The surface this nanobody covers on its target, a bacterial cupin, is made of a charged helix, the loop that follows it, and a neighbouring strand that runs into another loop.

Target sequence: MTQNSTEFVDNFRSGEVITTGFEGWSDEIKDEFKRNEFNGHIGSELVFENNRVRVWNMTLAPGEKMPAHRHVLDYFWTAVTPGRFLQRNHDGTTYESSYDAGVTHYYKVEHGEFALHNLENVGDTTMIFTTVEFKNSANEPLEL

Starting nanobody: EVQLVESGGGLVQAGGSLRLSCVASGIKSPLEFAAWYRQPPGNERDWVATIGPFGTNYADSVKGRFTVSRDNAKNTLYLQMNSLEPEDTATYYCWDDRRSIWGQGTLVTVSS

Backbone model:
């Protein structure tokens, strides 16, 4: 019997690509990425940590953003509320996504790889995410 | 309406110290990710220091002389500037990353 594992990769994309090549980035946004290149605070509040996981909450009112932050660990996030975000990736690509509460996206970060991006609430509701990082990953955790 | 208001600027002799304040009003959450910038006369605005949950970071030109801090109960960001040099002459601005807003600026003039 072939077990199809639960390897259904959630649609891993950060959303639909809306611009590339740093189009529309202000100098402040470019500086944000330089200043935060190794920022390991991937959420608003670290709410739990042990030797296996870090658990974060993120809360963004409409128009607020989480500045650029770096993921080096495997992680997932779950949307607590529905919303719409715009996410800028360090390569100059900008994504947009609309989502329902309960949407969950998992990301595996391979050895030597990283994600560096920000997140902006472009909807009209408060964004609330729970994010879990797994310390037993291919890369070492960033210091906080 | 959210506003950032800087204060504490003025004329100071080289080697002196100043403490700048940035008071946030109309906010419902603290200044979590914030920064100080400065604009020397006739030049572009340059990053000076950042404070966030992760700690602080500084431009090389100010490391060891400037210290950024905050008081969340007062919604206030501070910049302690020591060992000031004439090259530190600039209008200093605070920046709120979370809300993408600038303060009005406070002028610092360092004379020799």
């Amino acid at each position: 019997m072939t077990q199809n594992s639960t390897e259904f990769v959630d649609n891993f994309r950060s959303g639909e690509v809306i611009t590339t090549g740093f189009e529309g980035w202000s100098d402040e946004i470019k500086d944000e990425f330089k200043r935060n290149e190794f920022n390991g605070h991937i959420g608003s509040e670290l709410v739990f940590e042990n030797n296996r996981v870090r658990v974060w909450n993120m809360t963004l009112a409409p128009g607020e953003k989480m500045p650029a932050h770096r993921h080096v660990l495997d992680y997932f996030w779950t949307a607590v509320t529905p919303g719409r975000f715009l996410q800028r990736n360090h390569d100059g690509t900008t994504y947009e996504s609309s989502y329902d509460a309960g949407v969950t996206h998992y990301y595996k970060v391979e050895h030597g790889e990283f994600a560096l991006h920000n997140l902006e609430n472009v909807g009209d509701t408060t964004m609330i995410f729970t994010t879990v990082e797994f310390k037993n990953s291919a890369n070492e955790p960033l210091e906080l | 309406e959210v506003q950032l208001v800087e204060s504490g600027g003025g004329l100071v002799q080289a080697g002196g110290s100043l403490r700048l304040s940035c008071v946030a009003s109309g906010i419902k959450s603290p200044l979590e990710f914030a920064a100080w910038y400065r604009q020397p006369p006739g030049n572009e605005r340059d990053w000076v220091a950042t404070i966030g949950p992760f700690g602080t970071n500084y431009a090389d030109s100010v490391k060891g002389r400037f210290t950024v801090s905050r008081d969340n109960a007062k919604n206030t960001l501070y910049l302690q500037m020591n060992s000031l040099e004439p090259e530190d002459t600039a209008t200093y601005y605070c920046w709120d990353d979370r809300r993408s807003i600038w303060g009005q600026g406070t002028l610092v003039t360092v004379s020799s």

All the structures and binding outcomes here are computed predictions, and none comes from an experiment. Numbering is sequential along each chain, with no antibody scheme.

On the target, the helix carries E28, D31, E32, R35 and N36, the following loop F38, N39 and H41, and the strand E64 and K65, with P67 just beyond. Each mutant is built on and compared with the parent, meaning the best design so far.

With R98->E in CDR3, predicted binding is weaker. The arginine forms a salt bridge with target E64 and hydrogen bonds with the backbone of T59 and K65. The mutant cannot be placed reliably, plausibly because a glutamate here repels E64.

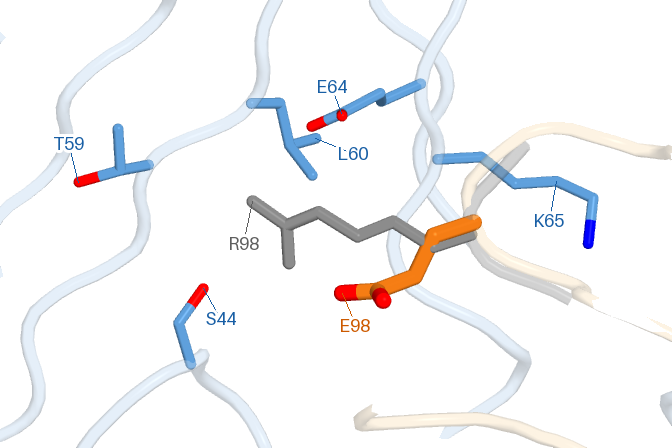
R98->E is overlaid on the parent's pose, with the old side chain gray, the new one orange, and target residues including T59, E64 and K65 blue. Here and below, any dashes link polar atoms that lie close in one sampled model; the discussion ignores those that don't recur across predictions.

P53->K in CDR2 is predicted to diminish binding. The proline rests against target H41, and with lysine no convincing arrangement emerges. A long, charged side chain may be a poor substitute for a compact ring that also shapes the loop.

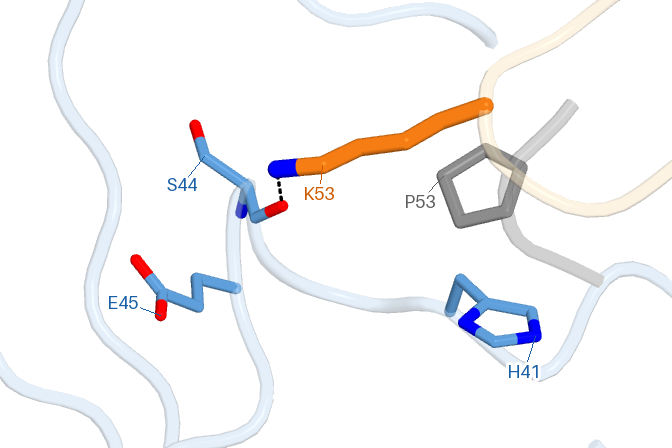
P53->K is shown with target H41, S44 and E45.

The predicted effect of T50->I, also in CDR2, is negative. Threonine only grazes target R35, yet the isoleucine mutant has no dependable binding mode. Perhaps a small side chain with a hydroxyl suits the space beside that arginine better than a hydrocarbon does.

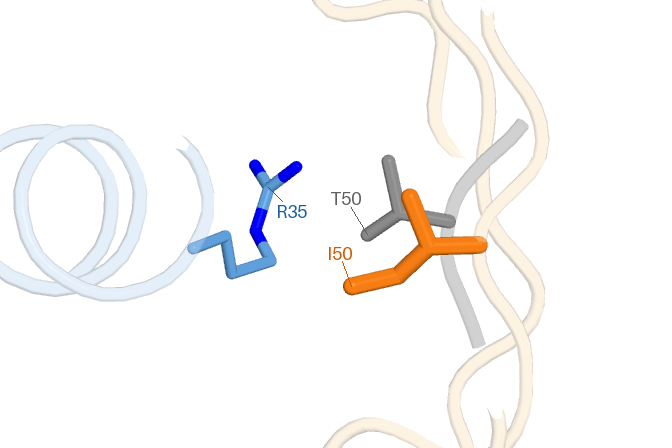
T50->I is shown beside target R35.

For D97->G in CDR3, the modelled interface deteriorates. Although close to the target's acidic E32, the aspartate pairs with R35, lies against P67 and makes a backbone hydrogen bond to K65. Glycine removes the side chain and probably loosens the loop, leaving the docking uncertain. The starting design remains the parent.

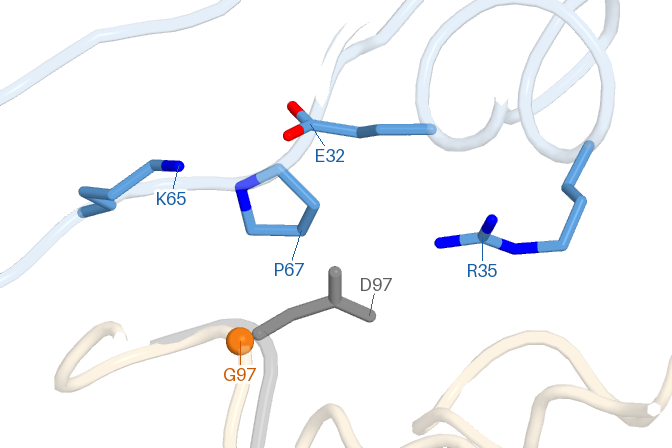
D97->G appears among target E32, R35, K65 and P67.

G52->V in CDR2 is predicted to boost binding greatly. Glycine has no lasting target contact, and valine only brushes N36 and N39. Elsewhere, binder F33, A35 and F54 gain packing against target H41, R35 and L144 respectively, while F54 stops packing against N39 and binder R98 against E64. The valine may therefore act mostly by stiffening or reseating CDR2. This mutant becomes the parent.

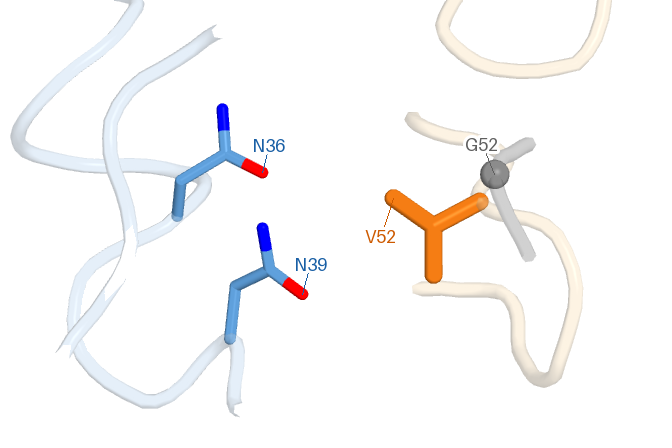
G52->V is shown with target N36 and N39.

Predicted binding is much weaker with R98->Y. The parent's arginine still engages target T59, E64 and K65, whereas the tyrosine mutant finds no clear placement. A broad, rigid ring may fit badly along this strand.

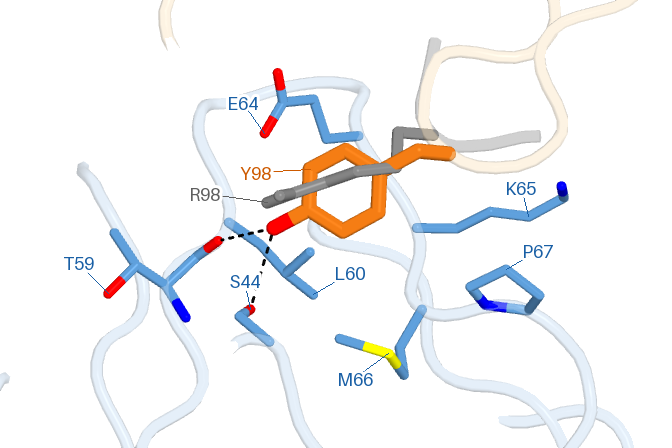
R98->Y is shown with target residues including T59, E64, K65 and P67.

With R98->M, the modelled interface improves, and the edit is kept. Methionine gives up the links to target E64 and T59 but retains the main-chain hydrogen bond with K65. Binder Y37 gains a hydrogen bond to target D31, while binder T50 eases off R35. Taken with the glutamate and tyrosine results, this suggests that position 98 can do without a positive charge if its side chain is slender, flexible and not acidic.

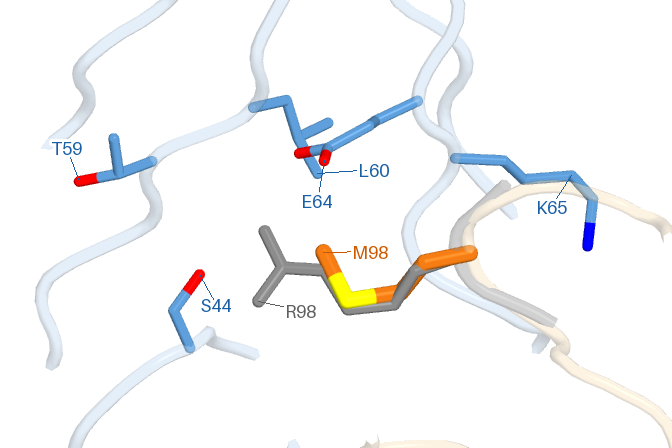
R98->M appears near target T59, L60, E64 and K65.

T50->E has a strongly negative predicted effect. Where threonine lightly touches target R35 and N36, glutamate packs against R35 and forms a salt bridge with it. However, binder Y37 loses its hydrogen bond to R35 and its packing against D31, so the new pair may come at a neighbour's expense. As with isoleucine, a larger side chain seems unwelcome here.

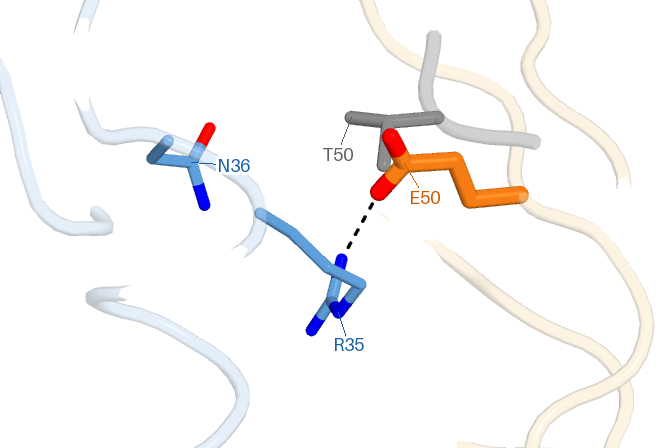
T50->E is shown with target R35 and N36.

A35->W + R99->S is predicted to diminish binding sharply. In the parent, A35 of CDR1 just reaches target R35, and R99 of CDR3 forms a salt bridge with target E64. The double mutant has no trustworthy pose. Tryptophan could crowd the helix and serine cannot keep the charge pair, but this mutant does not separate those costs.

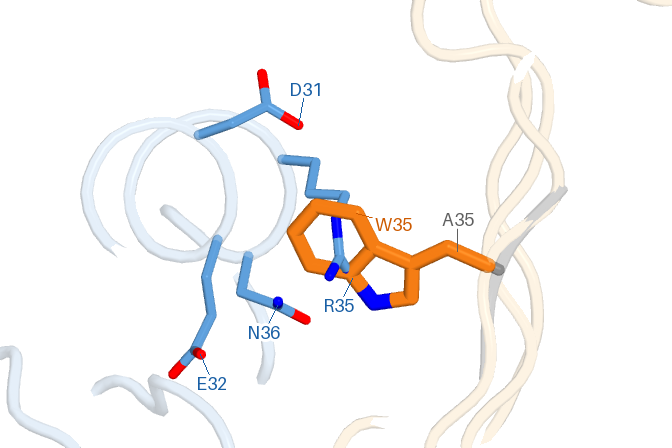
A35->W is overlaid on the parent's pose beside target D31, E32, R35 and N36.

F33->Y in CDR1 makes predicted binding stronger and is carried forward. Phenylalanine lies against target M66 and P67. Tyrosine keeps P67, trades M66 for N36 and hydrogen bonds to N39, so its hydroxyl appears to suit this amide-rich patch. Binder F54 also gains packing against N36 and N39, and binder D97 against E32, although binder Y37 loses packing with D31 and W102 its hydrogen bond to target E28.

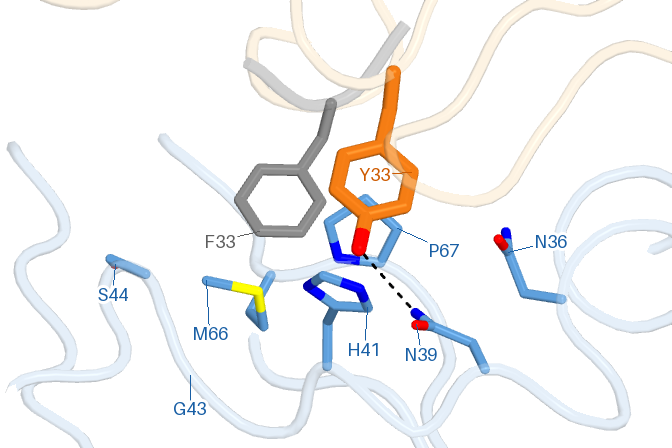
F33->Y is shown with target residues including N36, N39, M66 and P67.

S100->E in CDR3 leaves predicted binding essentially unchanged, so the parent stays. Serine hardly meets target K65, while glutamate packs against it and forms a salt bridge. The new carboxylate also approaches target E32 and E120, and that repulsion may cancel the gain.

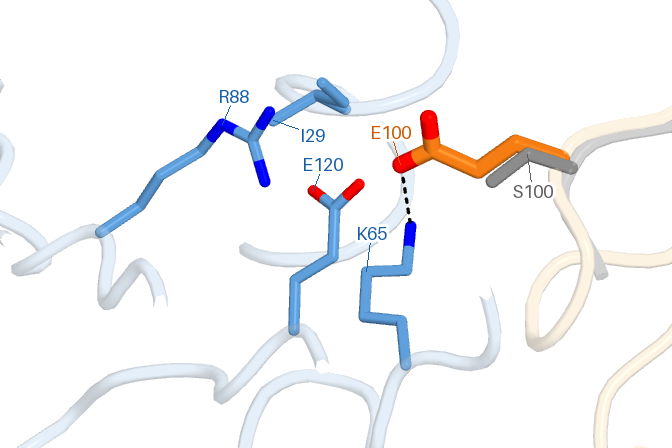
S100->E appears with target I29, K65, R88 and E120.

The modelled interface deteriorates severely with R99->T. Arginine both lies along target E64 and pairs with its charge, and the threonine mutant cannot be positioned with confidence. A short, neutral residue probably cannot replace that interaction, which also fits the earlier double mutant containing serine here.

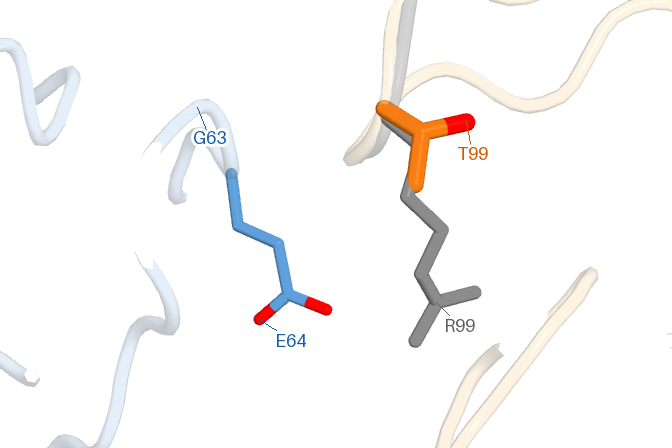
R99->T is overlaid on the parent's pose next to target G63 and E64.

Made on the current parent, D97->G gives much weaker predicted binding. The aspartate now packs against target E32 and P67 and holds K65 through a salt bridge and a backbone hydrogen bond. Glycine again leaves the pose unresolved, suggesting that the aspartate is worth its closeness to E32.

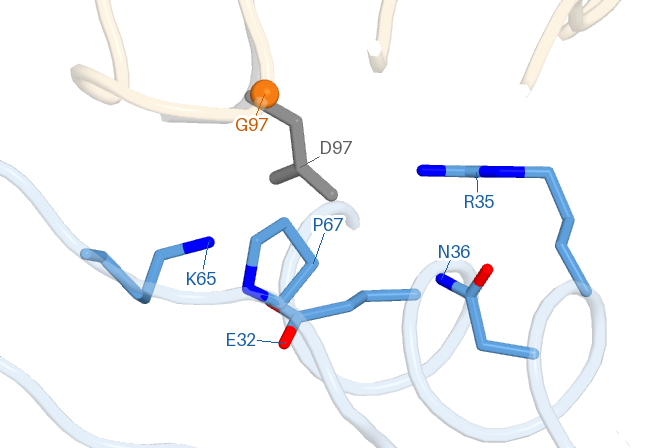
D97->G is overlaid on the parent's pose among target E32, R35, N36, K65 and P67.

The predicted effect of A34->V + G55->N is positive, and both edits pass into the parent. Neither position, in CDR1 and CDR2 respectively, makes steady contact with the target before or after. Binder F54 gains packing against target F38, and binder D97 gains packing against R35 and a hydrogen bond to N36 while losing its salt bridge to K65. Binder W47 stops packing against R35. The benefit looks indirect, perhaps through loop shape, and cannot be assigned to either edit.

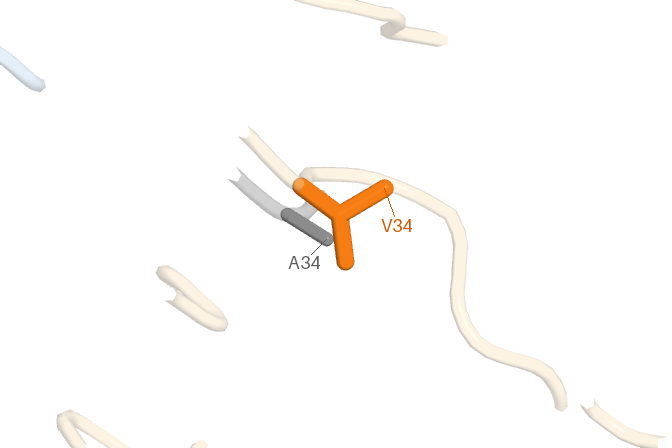
A34->V is shown with no target residue near enough to draw.

S100->D is predicted to diminish binding greatly. In this parent the serine hydrogen bonds to target K65, and the aspartate mutant has no reliable placement. Glutamate is tolerated on an earlier parent, so charge alone is an unlikely explanation. Aspartate's shorter reach or the serine's new role may matter, but the contacts do not settle it.

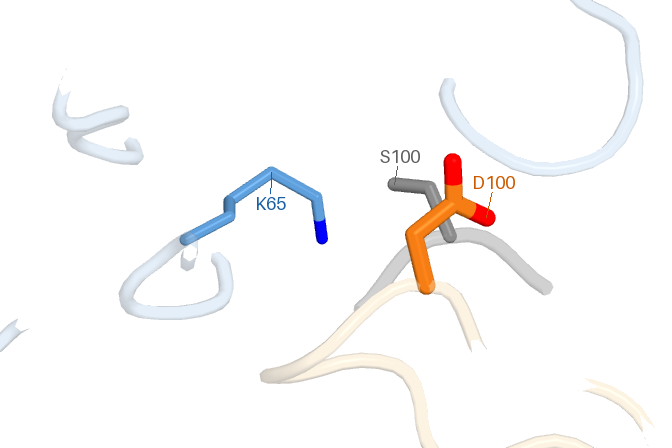
S100->D is shown beside target K65.

With F54->Y + D97->E, predicted binding is weaker. Tyrosine keeps the packing against target F38, N39 and H41 and hydrogen bonds to N36 and the R35 backbone. Glutamate keeps the hydrogen bonds to N36 and K65 but loses the salt bridge to R35 and the packing against R35 and P67. Binder Y37 and T50 also let go of R35, though W47 regains it. Disruption around that arginine is a plausible cause, but neither edit is tested alone.

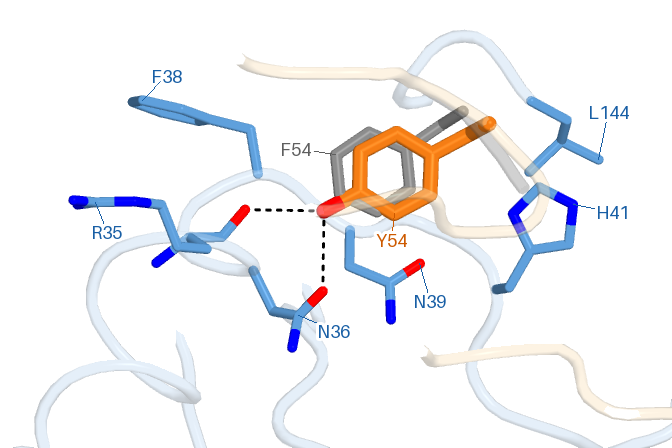
F54->Y appears with target residues including R35, N36, F38, N39 and H41.

Under Y33->S, the modelled interface deteriorates markedly. Serine still touches target P67 but loses the tyrosine's contacts with N36 and N39. Binder F54 also stops packing against N36, and D97 against target E32 and R35. New packing by binder W47 against R35 and M98 against E64 does not compensate. Since phenylalanine also sustains the interface, the ring probably supports its neighbours, with tyrosine's hydroxyl as a refinement.

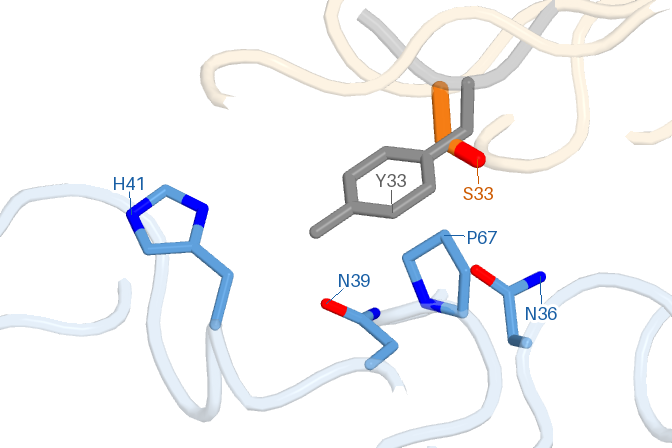
Y33->S is shown with target N36, N39, H41 and P67.

The best design overall carries F33->Y + A34->V + G52->V + G55->N + R98->M. Its predicted binding is far stronger than that of the starting nanobody, and its interface is modelled with confidence.

Final nanobody: EVQLVESGGGLVQAGGSLRLSCVASGIKSPLEYVAWYRQPPGNERDWVATIVPFNTNYADSVKGRFTVSRDNAKNTLYLQMNSLEPEDTATYYCWDDMRSIWGQGTLVTVSS

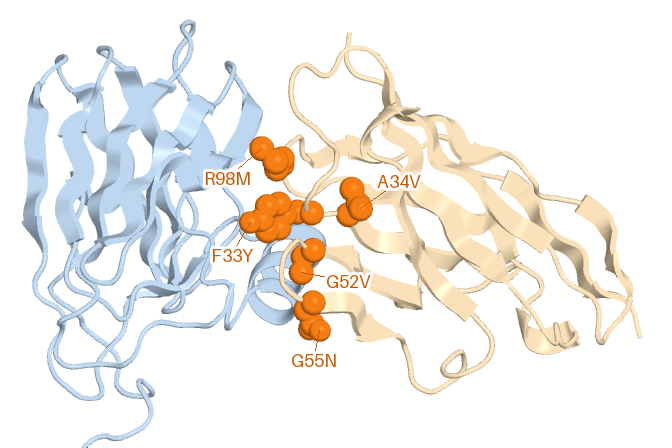
The whole final complex is shown with the target pale blue, the binder pale orange, and side chains that differ from the start as orange spheres.

Against the end of the target's helix and the loop after it, the predictions favor rings: binder Y33 spanning N36, N39 and P67, binder F54 covering N36, F38, N39 and H41, and binder P53 against H41. Around target R35 they favor a polar set of binder Y37, a small T50 and a short, acidic D97, with binder W95 and W102 resting against target E28. Along the strand they prefer a flexible methionine at 98 whose backbone pairs with target K65, an arginine at 99 for E64, and a serine at 100 for K65. Valine at 52 and the binder pair V34 and N55 appear to help indirectly.

The predictions argue against larger residues at binder position 50, lysine at 53, glycine at 97, glutamate or tyrosine at 98, short side chains at 33 or 99, and aspartate at 100. They also give no reward for a new salt bridge that comes with nearby like charges or with the loss of existing contacts to target R35.